# Substitutions in a minibinder against a lactoylglutathione lyase family protein

The target is a lactoylglutathione lyase family protein from Methanoregulaceae.

Target sequence: MPNIAYFEIPANNVDRAKHFYKNLLGWMIEPIKTPTMDLKSMEAIQYNEITLGEPTLGTINMGGLYKRQGDETIKNYVMVDDIDKVVAKVEKLGGKIVMPKFMIKGVGLVAVLQDTEGNGFGVWTPKM

Starting binder: MDKLFELALNALKEILEHAKKFKRENSGNPELAKKIQDAIEDLRDVIRLAEEIARSGDIERQKAAAGAIIFIFMLFKNLLERLYKEAQ

A model of the two together, with the target as the first chain:
Amino acid sequence: MPNIAYFEIPANNVDRAKHFYKNLLGWMIEPIKTPTMDLKSMEAIQYNEITLGEPTLGTINMGGLYKRQGDETIKNYVMVDDIDKVVAKVEKLGGKIVMPKFMIKGVGLVAVLQDTEGNGFGVWTPKM
Amino acid sequence: MDKLFELALNALKEILEHAKKFKRENSGNPELAKKIQDAIEDLRDVIRLAEEIARSGDIERQKAAAGAIIFIFMLFKNLLERLYKEAQ
Repeated sequence: MPNIAYFEIPANNVDRAKHFYKNLLGWMIEPIKTPTMDLKSMEAIQYNEITLGEPTLGTINMGGLYKRQGDETIKNYVMVDDIDKVVAKVEKLGGKIVMPKFMIKGVGLVAVLQDTEGNGFGVWTPKM
Repeated sequence: MDKLFELALNALKEILEHAKKFKRENSGNPELAKKIQDAIEDLRDVIRLAEEIARSGDIERQKAAAGAIIFIFMLFKNLLERLYKEAQ
């Protein structure tokens, strides 16, 4: 059964959103830590990793929070068993292929899609 | 060009340069250097796809891709961090 693997929240005011989610839900929200990498573009959007509580059913407990640059909305990234079946059906169901399937060796297969409502989202099949 | 898309594409290019440096620093470990080279090749392929979207001028496609390119960036970041720990 497909399940959400990651999510992203845009915020007009990152500090305000961090305060809100930390105090309401107890989320851990910290800037990405890359002591060996200079990530100027991620600093420019104030990208933060969200760490949720330990999942009890094996679901993903991570997300991102970043500074909104335009009209972005919340995005979901879905783990799927068979990315080829998903990609083959998307256009018949009224969606679009935004980025065709590609491999990241050591991570898995990824594709970027758009639903019937204009929302972009990602699908991912882990393959180590 | 969509602003978030541009920053996301730049992030992929920045992490590609870090991967190239990381490979050079570990050229004496062939197994690790190969894994880093695989990541470099995959990054180049994704950047090529994203640059095609950029050149198209299709703003709606850029908006649809932007968040996903950041997610893809996070996948590469986590991969390179795993490989960095192997070098320790």

All structures and binding outcomes here are computed predictions, not experimental measurements.

## L7→I + G67→P + A68→P

Binder L7 lies against target I45 and Q69. The backbones of binder G67 and A68 hydrogen-bond to target Y77, and A68 touches target V112.

The mutant ranks lower and is dropped. I7 adds target S41 and P67 adds target K75, but P68 loses the bond to Y77, plausibly because proline has no amide hydrogen to donate.

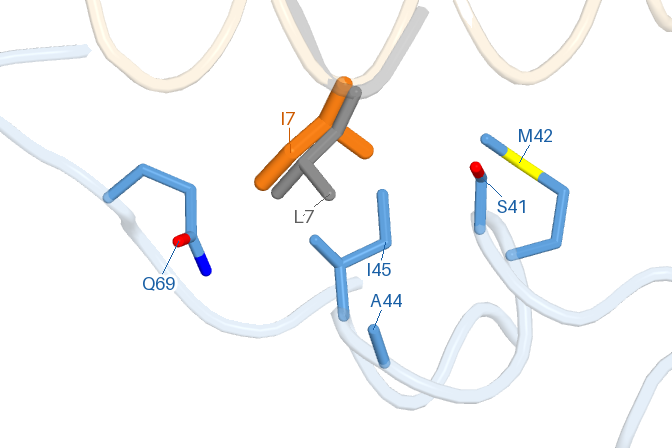
L7→I beside target S41, I45 and Q69, with the old side chain gray, the new one orange and target residues blue. In every panel, a dashed line is a polar contact in that particular model; the discussion ignores those that don't recur across predictions.

## L4→N + E60→D + Y84→H

Binder L4 contacts target I45, Y66, Q69 and E72. Binder E60 has no steady partner, and Y84 rests on target T36.

Predicted affinity is lower, so the parent sequence stays. D60 and H84 behave like their predecessors, while N4 loses I45 and Y66, suggesting that a small polar group covers this nonpolar patch poorly.

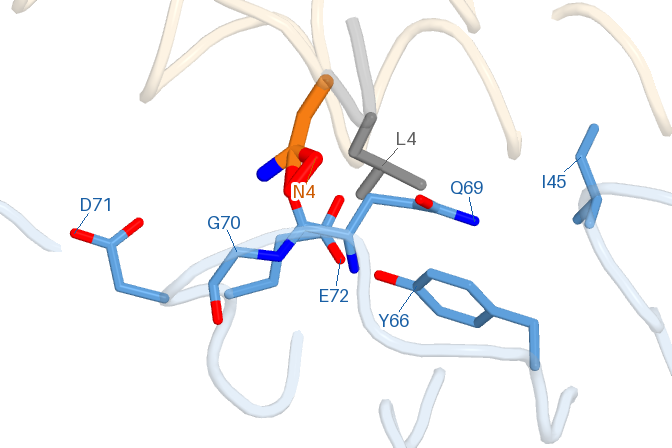
L4→N with target I45, Y66, Q69 and E72.

## E14→Q + H18→D + L49→R

Binder E14 hydrogen-bonds to target K40 and S41, H18 meets target M37 and D38, and L49 covers target M99, P100 and F102.

The ranking is essentially unchanged, and the parent sequence is retained. Q14 still bonds to S41, D18 keeps the histidine's contacts, and R49 bonds to the backbone of target P100 and K101. These new bonds may offset contacts lost elsewhere.

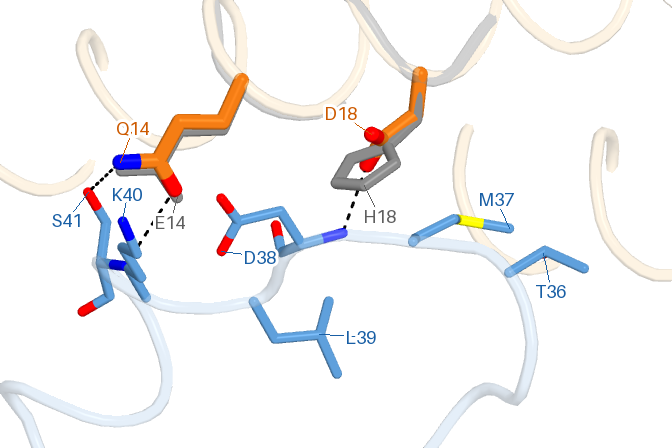
E14→Q + H18→D along target M37, D38, K40 and S41.

## K3→Y + E14→A + D42→W

Binder K3 touches target Q69, and E14 bonds to target K40 and S41. Binder D42, in helix 2, touches target I104 and forms a salt bridge and backbone hydrogen bond with target K105.

The mutant ranks far lower and is discarded. No reliable complex emerges, so any cause is conjecture, but alanine and tryptophan cannot reproduce the polar interactions of the two carboxylates.

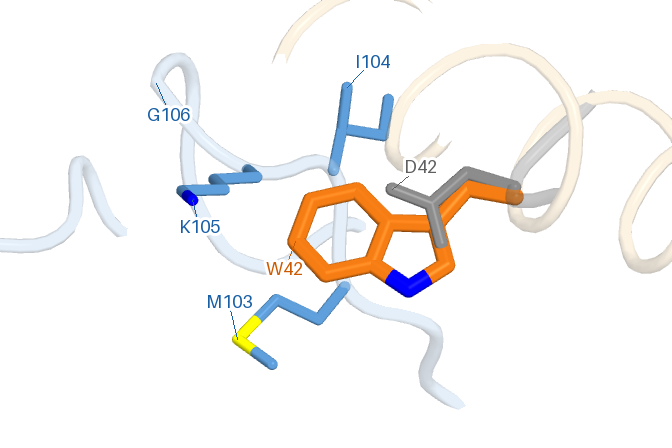
D42→W near target I104 and K105.

## V46→E + A68→N + M74→Y

Binder V46 contacts target F102, A68 sits at target Y77 and V112, and M74 lies among target I32, Y47 and E49.

A large predicted loss rules this mutant out, and its binding mode is uncertain. Charge beside F102 or extra bulk at binder positions 68 and 74 could each be responsible.

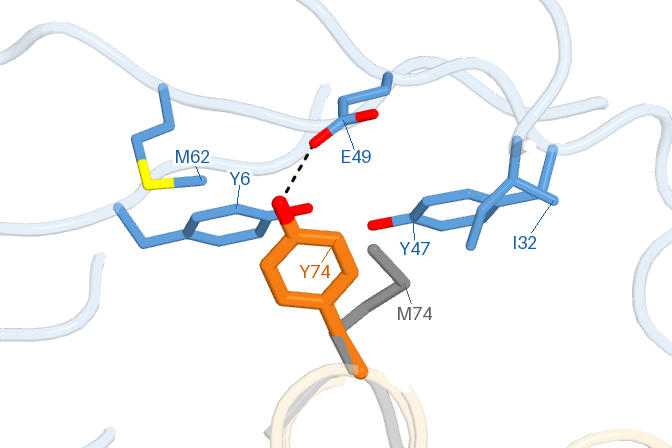
M74→Y among target I32, Y47 and E49.

## L49→M + G67→P + F71→W

Binder L49 covers target M99, P100 and F102, and G67 bonds to target Y77. Binder F71, in helix 3, meets target Y6, Y77 and W124 and bonds through its backbone to target E8.

The modelled interaction gets stronger, and this mutant becomes the parent sequence. W71 keeps those contacts and also reaches target V110 and G122. P67 adds target K75 while preserving the Y77 bond, and M49 gives up P100. Fuller coverage of the target's strands probably helps, although no substitution is isolated.

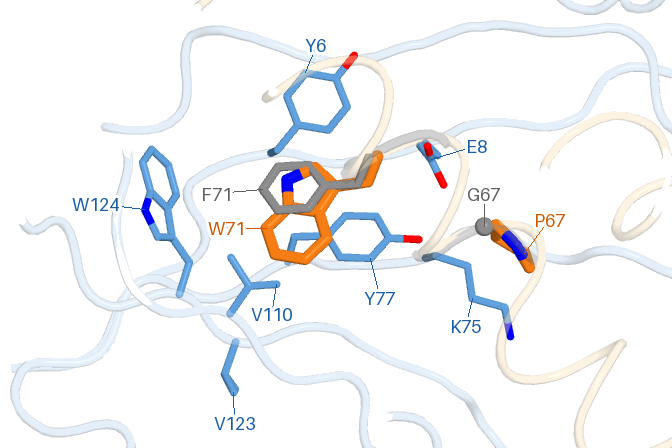
F71→W + G67→P against target Y6, K75, Y77, V110 and W124.

## L4→K + W71→M + F76→Y

Binder L4 contacts the patch around target I45 and Y66, W71 occupies the aromatic site at target Y6, Y77 and W124, and F76 touches target I104.

This mutant is predicted to bind much more weakly and is set aside. It cannot be placed reliably on the target. Removing the indole and bringing polar groups to nonpolar contacts are both plausible causes.

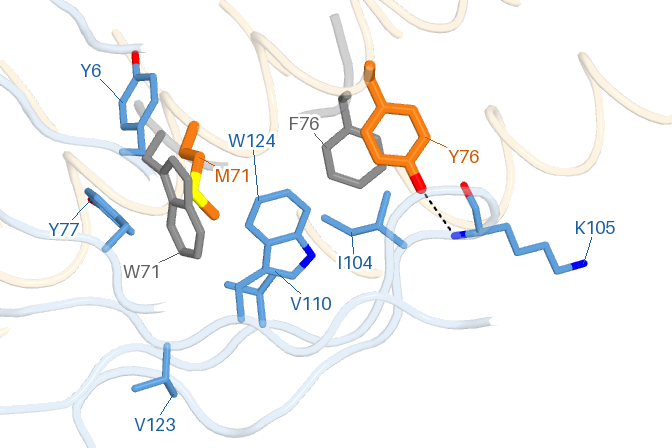
W71→M + F76→Y near target Y6, Y77, I104 and W124.

## A68→G + F73→Y + L79→E

Binder A68 contacts target Y77 and V112, F73 meets target L39 and M42, and L79 touches target V107.

The result is a predicted loss, leaving the parent sequence in place. G68 retains only the backbone bond to Y77, Y73 loses L39, and E79 puts a charge against target G106 and V107. Poorer hydrophobic packing is the likely common thread.

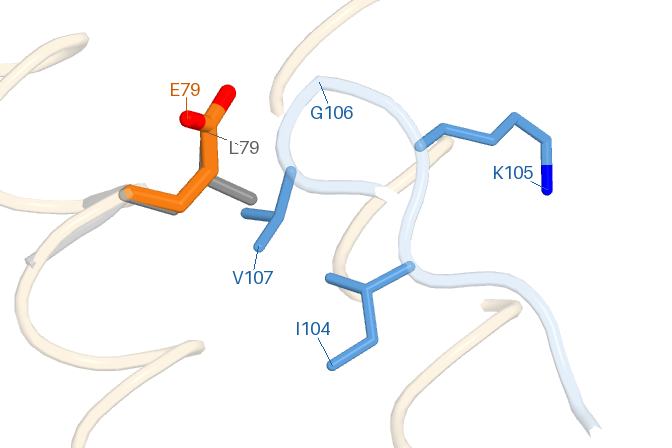
L79→E beside target G106 and V107.

## L4→K + D38→E + A65→F

Binder L4 lies on target I45 and Y66, and binder D38 touches target K105. Binder A65 only grazes target V98, M99 and V112.

Predicted affinity is far lower, and the mutant is dropped without a dependable model of its complex. F65 may lack room. L4→K recurs in a large loss, but again with other substitutions.

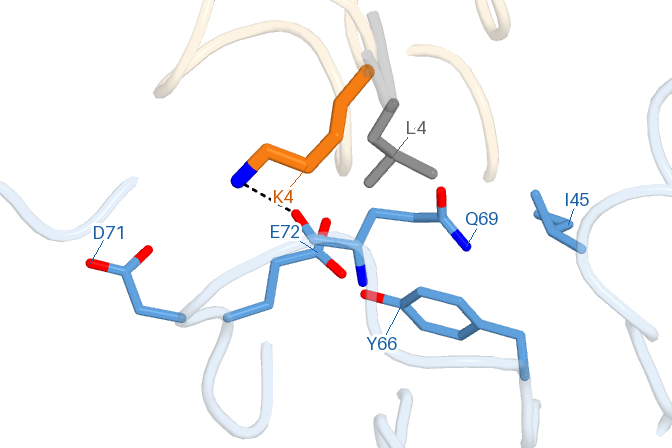
L4→K with target I45, Y66, Q69 and E72.

## L7→I + I70→L + E81→M

Binder L7 contacts target I45 and Q69, I70 meets target M42 and Y47, and E81 scarcely reaches target K33 and M37.

The mutant is predicted to bind more tightly and becomes the parent sequence. L70 extends to target I45 and Y66, I7 adds target S41, and M81 touches target T34. Binder K77 regains a salt bridge with target E49, while L4 loses I45. Leucine's branching may suit the site better, but the credit cannot be divided.

L7→I and G67→P have now each appeared in a predicted gain, which points to A68→P as the first mutant's likely liability.

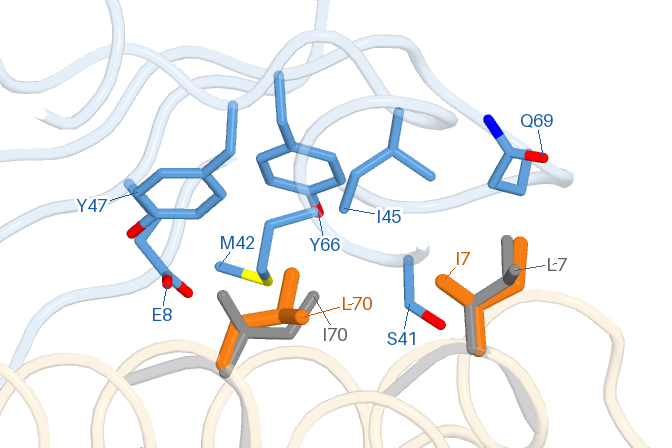
I70→L + L7→I against target S41, M42, I45, Y47 and Y66.

## A11→H + V46→M + L79→W

Binder A11, V46 and L79 touch target M42, F102 and V107, respectively.

The modelled interaction gets much weaker, so nothing carries forward. H11 adds target L39 and a hydrogen bond to target S41, M46 keeps F102, and W79 trades V107 for target I104, K105 and G106. Binder I15 loses target M37, so the larger side chains may disturb neighboring packing.

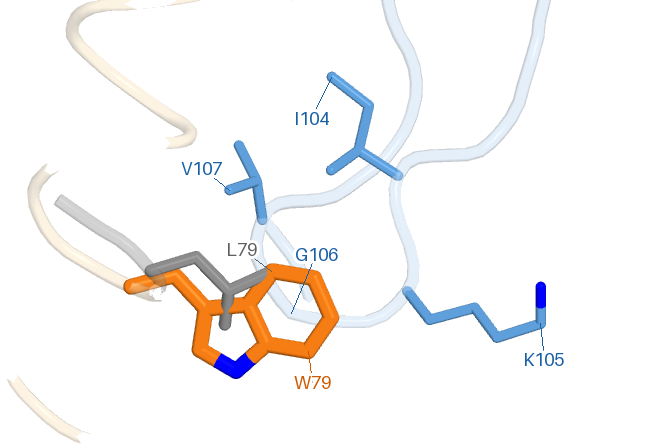
L79→W along target I104, K105, G106 and V107.

## L4→F + E14→K + D42→G

Binder L4 now contacts target Y66, Q69 and E72. Binder E14 bonds to target K40 and S41, and D42 pairs with target K105.

This combination ranks lower and is not kept. F4 has the same partners, K14 switches to a salt bridge with target D38, and G42 loses K105. Binder D38 pairs with K105 instead, but the new bridges apparently fail to replace the original interactions.

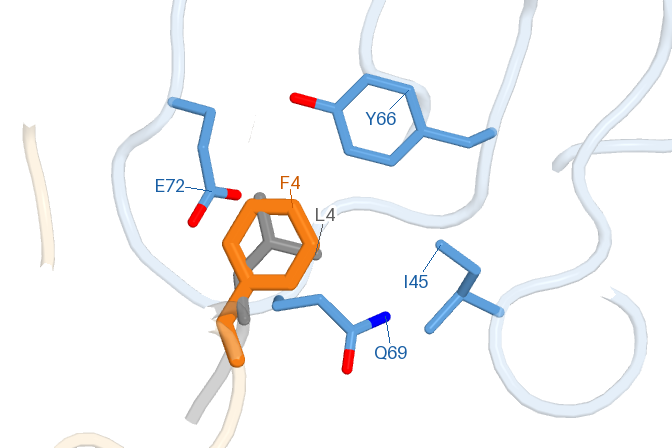
L4→F beside target Y66, Q69 and E72.

## I53→M + A64→W + L70→K

Binder I53 grazes target V98 and M99, A64 touches target V98, and L70 sits among target M42, I45, Y47 and Y66.

A large predicted loss leaves the parent sequence unchanged. M53 remains marginal, W64 adds target K96 and Q114, and K70 loses I45 but pairs with target E8. Burying a charge may cost more than that bridge returns, and either K70 or W64 could explain why binder A68 detaches from target Y77.

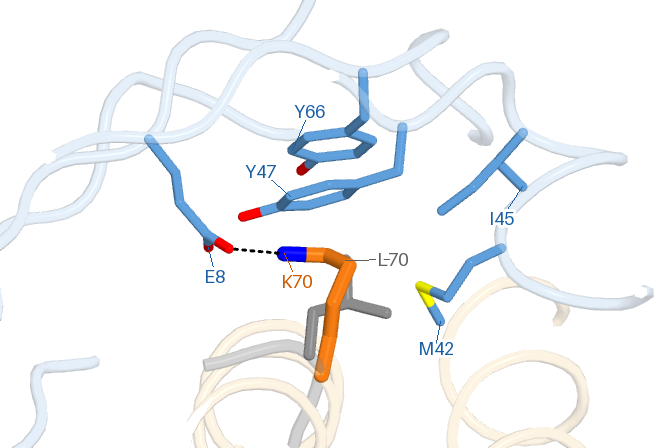
L70→K among target E8, M42, I45, Y47 and Y66.

## L4→F + K63→R + F73→E

Binder L4 meets target Y66, Q69 and E72, K63 forms a salt bridge with target D71, and F73 covers target L39 and M42.

The mutant is predicted to bind more weakly and is dropped. R63 has no steady partner, and E73 loses L39. As in the earlier F4 mutant, binder K3 and I7 lose target Q69, hinting that the ring shifts the start of helix 1.

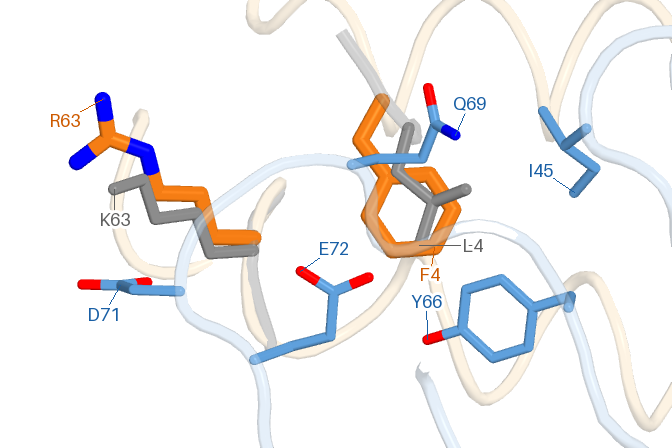
L4→F + K63→R near target Y66, Q69, D71 and E72.

## L70→A + W71→L + L75→I

Binder L70 contacts target M42, I45, Y47 and Y66, W71 spans the site between target Y6 and W124, and L75 touches target I104 and V107.

Predicted affinity falls sharply, and the parent sequence stands. I75 keeps its partners, but A70 makes only glancing contact and L71 retains just target Y6 and Y77. The smaller side chains probably leave the center of the interface underfilled.

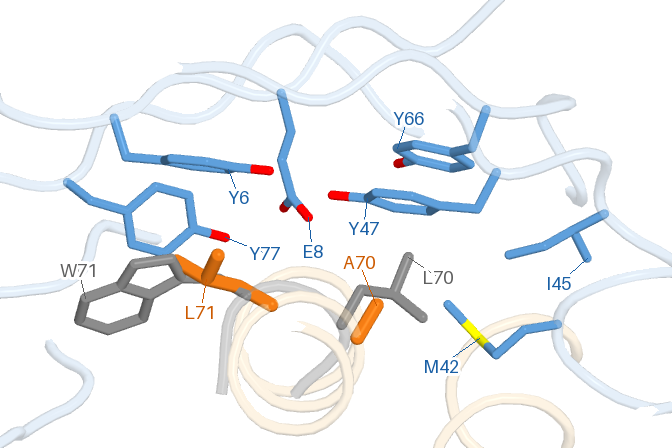
W71→L + L70→A against target Y6, M42, Y47 and Y77.

## N10→K + I69→L + Y84→M

Binder N10 brushes target S41, I69 touches target M99, and Y84 rests on target T36.

Predicted affinity is about the same, and the parent sequence is retained. Each replacement keeps the same partner, suggesting some tolerance at these positions.

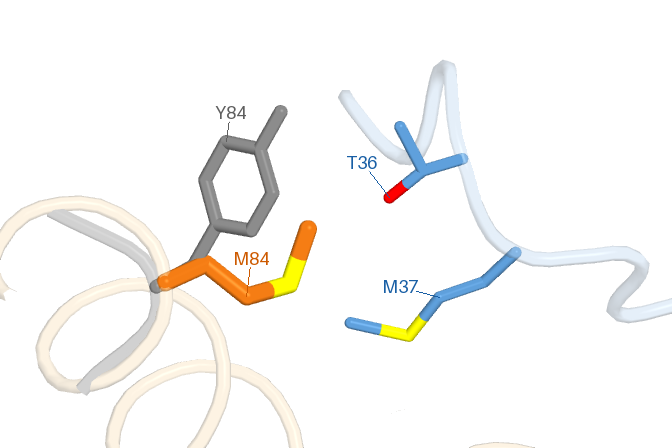
Y84→M beside target T36 and M37.

## Final design and target preferences

The best design carries L7→I + L49→M + G67→P + I70→L + F71→W + E81→M. It ranks far higher than the starting binder, and its interface is predicted with confidence.

Final binder: MDKLFEIALNALKEILEHAKKFKRENSGNPELAKKIQDAIEDLRDVIRMAEEIARSGDIERQKAAAPAILWIFMLFKNLLMRLYKEAQ

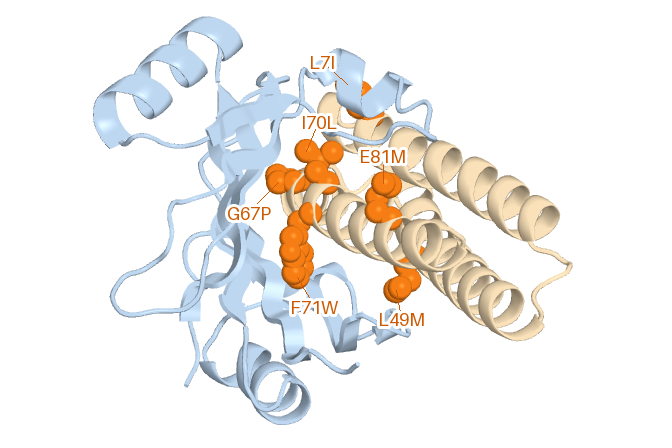
The final complex, with the target pale blue, the binder pale orange and substituted side chains as orange spheres.

Because substitutions come in groups, preferences at single positions are inferences. The predictions favor a hydrophobic helix 3, with tryptophan at binder position 71 against target Y6, Y77 and W124, and leucine at 70 against target M42, I45, Y47 and Y66. Proline suits binder position 67, whereas 68 favors alanine, which combines close packing with a backbone bond to target Y77.

Around this center, the predictions favor keeping binder L4, F73 and L79 on their nonpolar contacts, D42 and K63 paired with target K105 and D71, and a hydrogen-bonding residue at binder position 14. Binder positions 10, 18, 49, 69 and 84 appear more permissive. They disfavor shrinking binder residues 70 and 71, placing charge on hydrophobic patches, and adding bulk at binder A11, A64 or A65, even where new contacts form.